Nanobody substitutions against ribonuclease HII

The target was ribonuclease HII, an enzyme that cleaves RNA in RNA-DNA hybrids. The site combined an exposed strand with neighbouring helices and a loop, offering backbone groups, hydrophobic side chains and both kinds of charge.

Target sequence: MPRSKTTSRTVSDRNYSVQDPPEEQVSAATRKLRMLRTLICDDSYECAARSSGARAIAGVDEVGRGSLFGPVVAAAVILPDRCRIEGLRDSKQLLPEERERYAEIVHQLAIAVAVEEVCAEVIDRVNIYQATRIAMTGAVGRLSPAPDHLLIDAMRLDLACAQTSIIYGDSLSISIAAASVVAKVHRDRLMCEMDRDYPAYGLASHKGYATPEHLSALLQHGPCVQHRRSFRPVVQSSLPWDEF

Starting nanobody: DVQLVESGGGLVQPGGSLRLSCAASGRTYSIYASGWFRQAPGKAREFVVAIFRGGSTEDAVSLEGRFTISRDNAKNTVYLQINSLRPEDTAVYYCASARGVSRDRVPDEDLYDYWGQGTLVTVSS

Structure prediction before any mutation:
């Protein structure tokens, strides 16, 4: 029998296609996801900066602020003028295979790419907000040509360079989206490496975030040297020198 | 944090070919570009060729396409194929890698964060 292809259910086991309910009938998380999907990620911000005289525009984003483990990672990317990467968006909205493909496309097309890591010890010393700014500033400082305009996801840096802070920037600016996937792929690979070095915590799966699995491992084994000891779940675990 | 080891240098005849290898170890996920440089006796070190993580390459125009870079990701190894060797190709060849990509700076040594020890290529006559 012919059928709609809008759902994968029905003829086999699932019964009934489900329409999206009205916004008032869904959770806040589902409403946010619907809103994010309506955003258009293009070069509008890049064009605006260029019209104002910018010649080297960098997109900047970070990943890992919320993780209990390892560094926060920032990336900075300069794309060519009028760069188009079909389907590129916020790395969290992409499947892992899609993120890796888009990261490789960014490496093929970008004029410049740089990544900076700021470790857990520094995060504990200065706090996650300042550590993130250090990572972003470091990534920007490695770029050539030196950018004369920064497009940054919801943050400003202490640099003389012109800056546009964009709420949901990784869903709106192709340059921030490019930085987002580069940072995410880099940090995910780092966490897989750390999983081999610190196998007790399940890092390859949860990337250091506060999942039930990670929290159970913290209770059972205590934190190691790579844990962010200033973060509440880590503070609540055992003594610092159980760091393995 | 990243270590690079070149191999494959030696004595070769003019017109011959040689393949150099650069094995990377350590935090190889941090490598976004890899390149080859060379330094002839009494001269400054000069850019030869580079490969980016995305697979594209850049070479020095003066070398007339005789130098080809390739990569084997499974072995974390970058290769330099040198064809139609000339006596002026006699140099120590260095492998280098970078934590970032800046296409306008690919010939610039300052882009590269990690360097090998070098391997000597001698073209006789």
């Amino acid at each position: 029998m012919p059928r709609s292809k809008t759902t994968s259910r029905t003829v086999s086991d699932r019964n009934y296609s489900v329409q999206d309910p009205p916004e008032e009938q869904v959770s806040a998380a589902t409403r946010k996801l619907r809103m994010l999907r309506t955003l258009i990620c293009d070069d509008s911000y890049e064009c605006a900066a260029r019209s104002s005289g910018a010649r080297a525009i960098a997109g900047v984003d970070e990943v890992g602020r919320g993780s209990l483990f390892g560094p926060v990672v920032a990336a900075a990317v300069i794309l060519p003028d009028r760069c188009r990467i079909e389907g590129l968006r916020d790395s969290k909205q992409l499947l892992p295979e899609e993120r890796e493909r888009y990261a490789e496309i960014v490496h093929q097309l970008a004029i410049a790419v740089a990544v900076e890591e700021v470790c857990a010890e520094v995060i504990d010393r200065v706090n996650i907000y300042q550590a993130t700014r250090i990572a972003m500033t470091g990534a920007v400082g490695r770029l050539s040509p030196a950018p004369d305009h920064l497009l940054i996801d919801a943050m400003r840096l202490d640099l003389a360079c012109a800056q546009t802070s964009i709420i949901y920037g990784d869903s709106l600016s192709i340059s921030i989206a490019a930085a987002s996937v580069v940072a995410k792929v880099h940090r995910d690979r780092l966490m897989c490496e750390m999983d081999r070095d610190y196998p007790a915590y399940g890092l390859a799966s949860h990337k250091g975030y506060a999942t039930p699995e990670h929290l159970s491992a913290l209770l059972q084994h205590g934190p190691c040297v790579q844990h962010r000891r200033s973060f509440r779940p880590v503070v609540q675990s055992s003594l610092p020198w159980d760091e393995f | 944090d990243v270590q690079l080891v070149e191999s494959g240098g030696g004595l070769v005849q003019p017109g011959g070919s040689l393949r150099l290898s650069c094995a990377a170890s350590g935090r190889t996920y941090s490598i976004y570009a890899s390149g080859w440089f060379r330094q002839a006796p009494g001269k400054a070190r000069e850019f030869v060729v580079a490969i980016f993580r995305g697979g594209s390459t850049e070479d020095a125009v003066s070398l007339e396409g005789r130098f080809t870079i390739s990569r084997d990701n499974a072995k974390n190894t970058v290769y330099l194929q040198i064809n139609s060797l000339r006596p002026e190709d006699t140099a120590v060849y260095y492998c280098a890698s970078a934590r970032g990509v800046s296409r306008d700076r690919v010939p610039d040594e300052d882009l590269y964060d990690y360097w090998g020890q070098g391997t000597l290529v001698t073209v006789s006559s």

All structures and binding outcomes here were predicted, with no affinity measurements behind them. Numbering runs sequentially along each chain, without an antibody scheme. Every substitution was made in the nanobody and compared with the parent, the best design up to that point.

The first round made Y29F in CDR1, and predicted affinity was lower. Tyr29 had rested against the target's His186, Arg189, Leu190 and Glu193, hydrogen-bonding to the last. Phenylalanine lacks the hydroxyl for that bond, a possible explanation, though the variant could not be placed reliably.

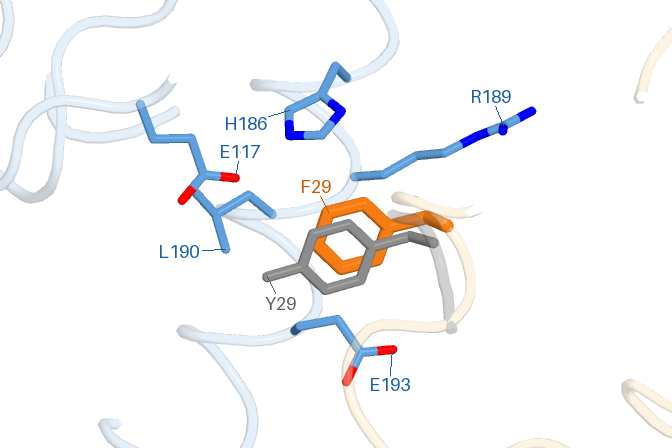
Y29F near the target's His186, Arg189, Leu190 and Glu193, with the old side chain gray, the new one orange and target residues blue. Here and below, any dashes link polar atoms that lie close in one sampled model; a bond that most other predictions lack is treated as absent in the text.

With Y29N/R103S, the modelled interface deteriorated sharply. Besides removing the ring at 29, this replaced CDR3's Arg103, which had hydrogen-bonded to the backbone of the target's His107, Gln108 and Ala110. Serine is probably too short to do the same, but the pose was uncertain and either substitution could have been responsible.

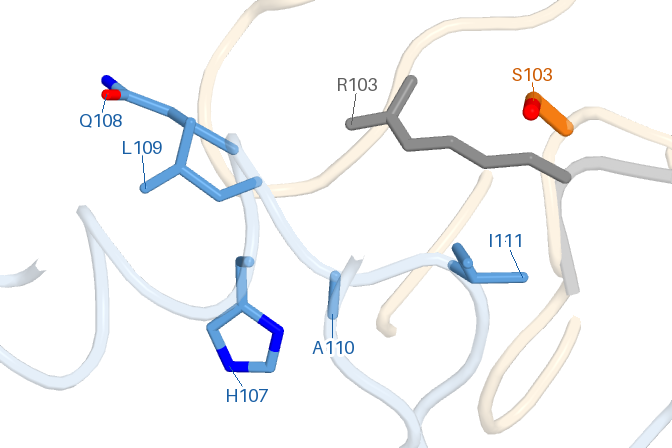
R103S, laid onto the parent's pose, near target residues His107 to Ile111.

R27K/D104E made the modelled interaction weaker. Arg27 in CDR1 had formed a salt bridge with the target's Glu117, while Asp104 in CDR3 only grazed its Ser144 and Pro145. Both substitutions kept the charge and altered the reach, but without a dependable pose the cause remained unclear.

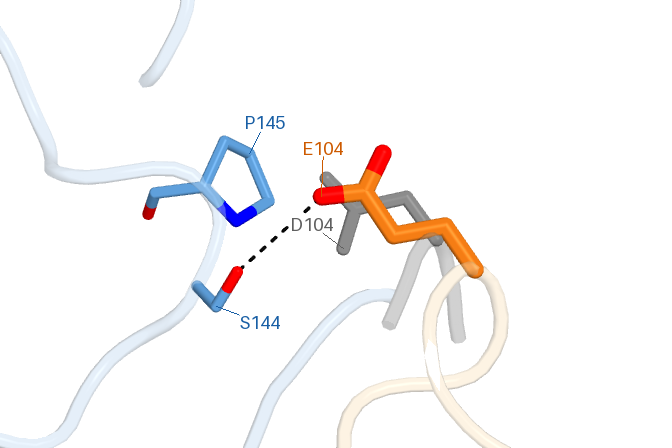
D104E beside the target's Ser144 and Pro145.

R103F came next, and predicted affinity was much lower. No convincing complex emerged. A phenyl ring cannot donate hydrogen bonds to backbone carbonyls as arginine can, which suggested that this part of the target needed a long polar partner.

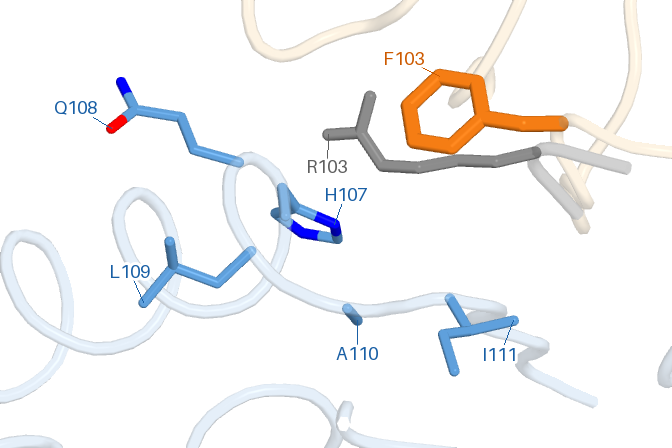
R103F beside target residues His107 to Ile111.

After Y32W in CDR1, the modelled interaction got far weaker. Tyr32 had lain against the target's His107 and Val115 and hydrogen-bonded to His186. Tryptophan is larger and carries its donor elsewhere, so it may have fitted poorly, though its placement was unresolved.

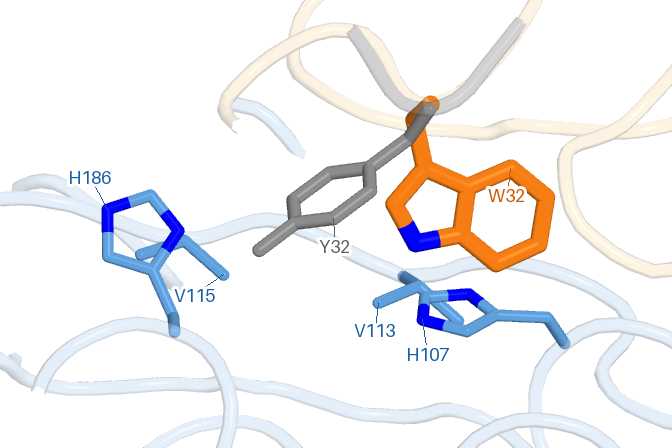
Y32W, laid onto the parent's pose, among the target's His107, Val113, Val115 and His186.

Y29R gave much lower predicted affinity and no trustworthy pose. Arginine might have paired with the target's Glu193, but it also brought positive charge towards Arg189 and gave up the flat ring that had covered Leu190.

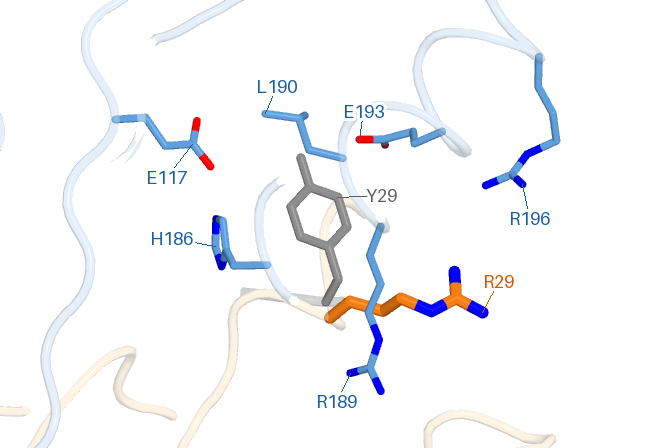
Y29R, laid onto the parent's pose, near the target's His186, Arg189, Leu190 and Glu193.

The modelled interface deteriorated greatly with G100L in CDR3. Gly100 had only brushed the target's Val113, Ala114 and Arg142. The variant's pose was uncertain, but a branched side chain plausibly crowded the spot where the loop approached the target strand.

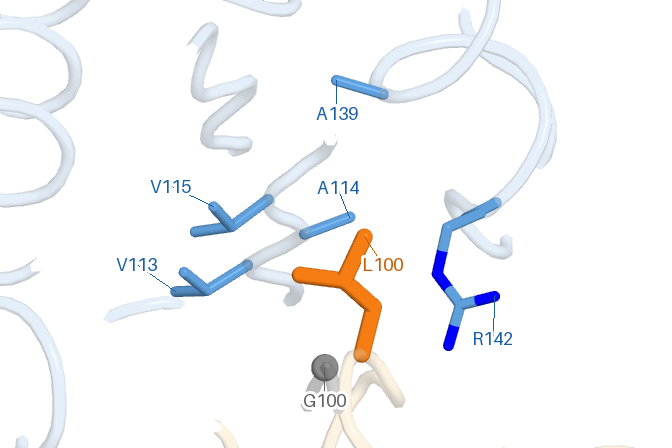
G100L, laid onto the parent's pose, near the target's Val113, Ala114 and Arg142.

S30E in CDR1 left predicted affinity lower. Ser30 had made only marginal contact with the target's His186. The new carboxylate may have been repelled by nearby Glu117, although no reliable pose was available to show it.

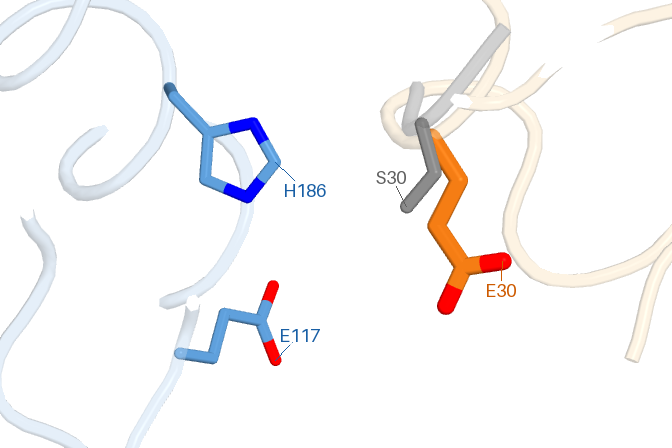
S30E near the target's Glu117 and His186.

With G100S, the modelled interface improved, and this variant became the parent. Serine settled against the target's Ala114, which glycine had scarcely reached, while the nanobody's Arg53 lost contact with target Glu104. Together with the leucine result, this suggested room for a small side chain only.

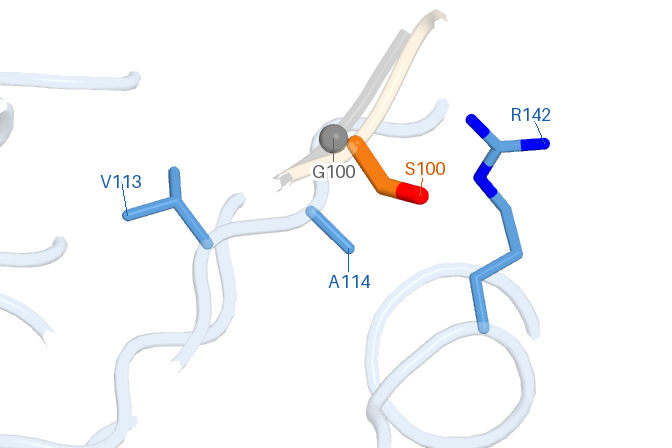
G100S beside the target's Val113, Ala114 and Arg142.

S30R made the modelled interaction stronger and was carried forward. Where serine had skimmed the target's His186, arginine formed a salt bridge with Glu117. The nanobody's Arg27 gave up its own bridge to that residue, and its Arg99 gained one with target Glu116. Positive charge appeared to suit this acidic end of the strand, consistent with the earlier glutamate result.

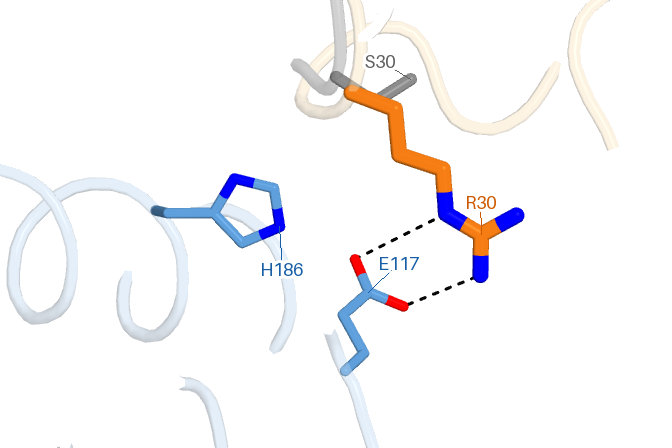
S30R near the target's Glu117 and His186.

For F52R in CDR2, predicted affinity was far lower. Phe52 had no consistent target contact and the variant could not be positioned with confidence, so the contacts offered no explanation.

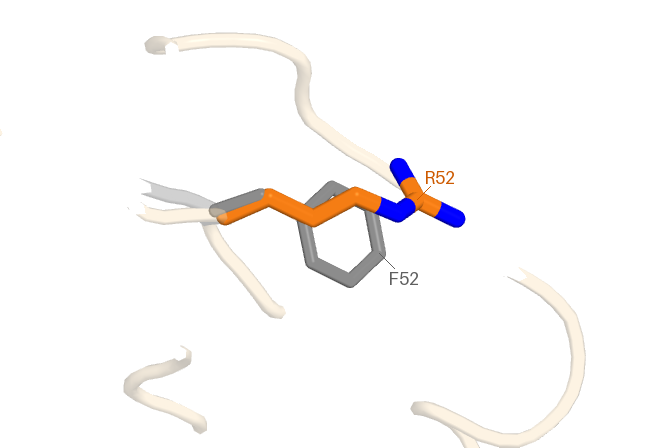
F52R, laid onto the parent's pose, with no target residue close enough to draw.

Y29E weakened the modelled interaction. In this parent, Tyr29 still covered the target's His186, Arg189, Leu190 and Glu193, though without the earlier hydrogen bond. Glutamate kept only the Leu190 contact and sat near the like-charged Glu117. The nanobody's Arg27 regained its bridge to Glu117, while its Asp104 lost contact with target Ser144. Reduced packing and charge repulsion were the likely costs.

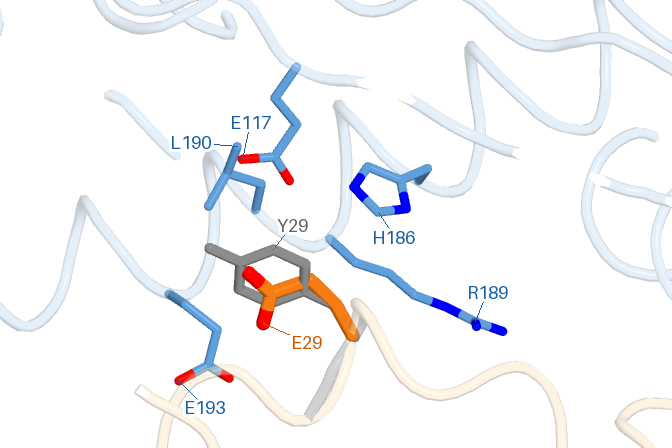
Y29E near the target's Glu117, His186, Arg189, Leu190 and Glu193.

G26F in CDR1 caused a large deterioration of the modelled interface, leaving no dependable pose. Gly26 had not been in regular contact with the target, so contacts did not account for this. The loop may have needed glycine's backbone freedom.

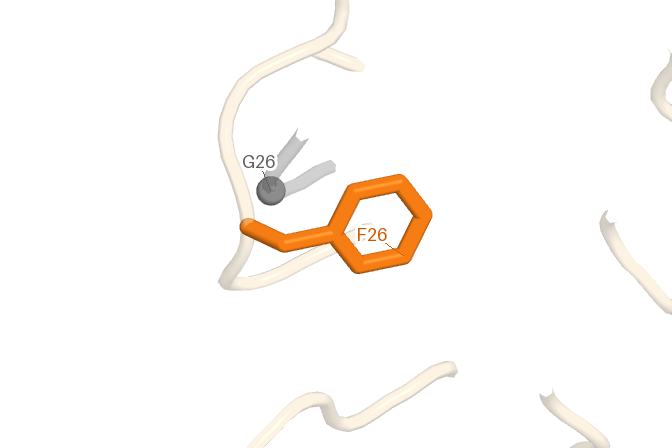
G26F, with no target residue close enough to draw.

Predicted affinity was higher with S56N in CDR2, which joined the parent. Serine had made no lasting contact, and the longer asparagine just reached the target's His107 and Gln108. So light a touch did little to explain the gain.

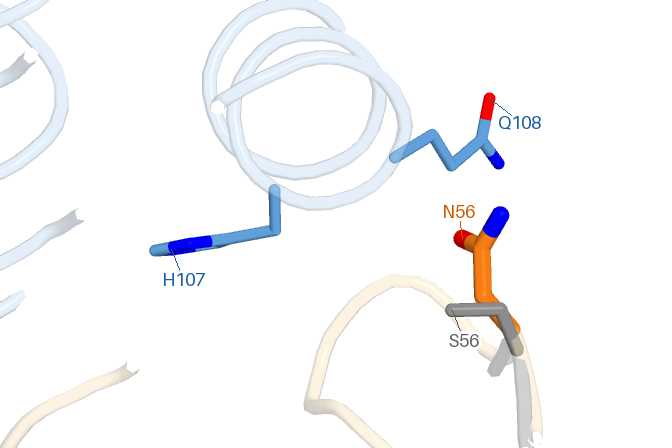
S56N near the target's His107 and Gln108.

After R30Y, the modelled interaction got much weaker. Tyrosine hydrogen-bonded to the target's Glu117 and leaned against both it and His186, but the salt bridge was gone. Charge pairing apparently mattered more here than the added packing.

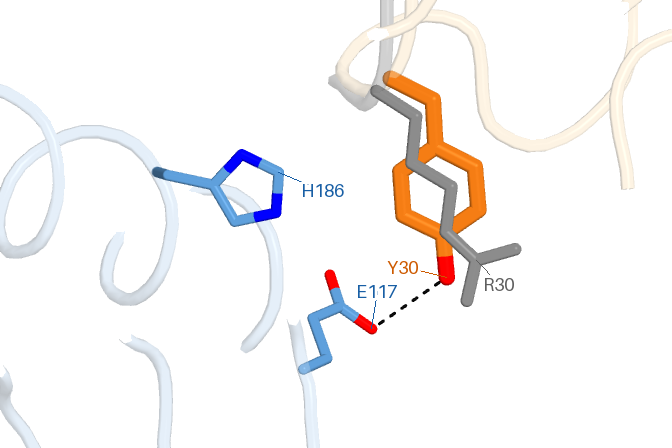
R30Y beside the target's Glu117 and His186.

With E58Y/V101Y, the modelled interface improved, and both substitutions were kept. Position 58 in CDR2 made no sustained target contact before or after. In CDR3, Tyr101 retained valine's main-chain hydrogen bond with the target's Val113. It also lay across His107, Ala110, Ala112 and Val113, and hydrogen-bonded to both the side chain and backbone of His107. The nanobody's Gly54 lost its backbone bond to target Gln108. The new ring contacts were a plausible source of the gain, but neither substitution was tested alone.

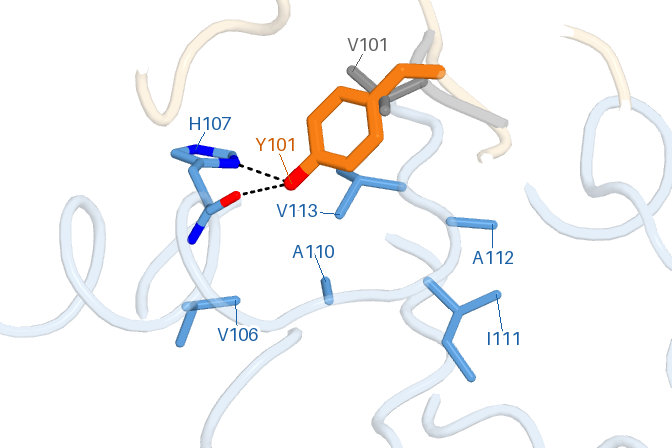
V101Y among the target's His107, Ala110, Ala112 and Val113.

The best design overall carried S30R/S56N/E58Y/G100S/V101Y. Its predicted affinity was much higher than that of the starting nanobody, and its interface was modelled with confidence.

Final nanobody: DVQLVESGGGLVQPGGSLRLSCAASGRTYRIYASGWFRQAPGKAREFVVAIFRGGNTYDAVSLEGRFTISRDNAKNTVYLQINSLRPEDTAVYYCASARSYSRDRVPDEDLYDYWGQGTLVTVSS

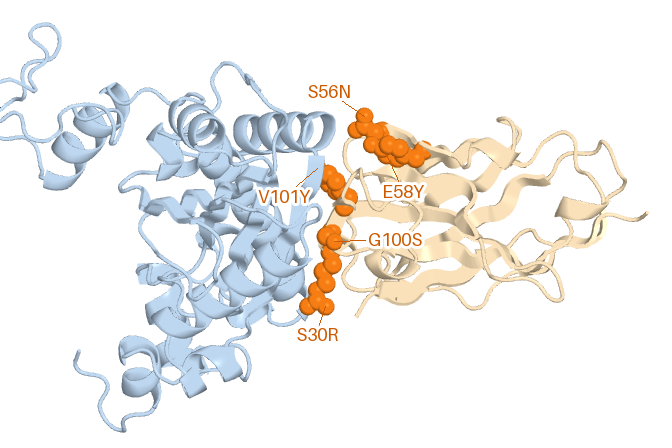
The final complex, with the target pale blue, the nanobody pale orange and side chains that differ from the start as orange spheres.

Overall, the predictions favored a CDR3 that paired its backbone with the target strand at Ile111 and Val113. They favored arginine at nanobody position 103 to bond with the adjoining helix end, a small residue at 100, where serine finally hydrogen-bonded to target Arg142, and probably tyrosine at 101 against target His107. Salt bridges linked the nanobody's Arg30, Arg99 and Asp113 to the target's Glu117, Glu116 and Arg142 respectively, though only position 30 was varied. In CDR1, tyrosine was preferred at both 29 and 32, on the target surface around His186. The predictions disfavored bulk at 100, phenylalanine at 103, tryptophan at 32, an acidic or aromatic residue at 30, every replacement tried at 29, and the substitutions made at Gly26 and Phe52, even though those residues lay outside the contact surface.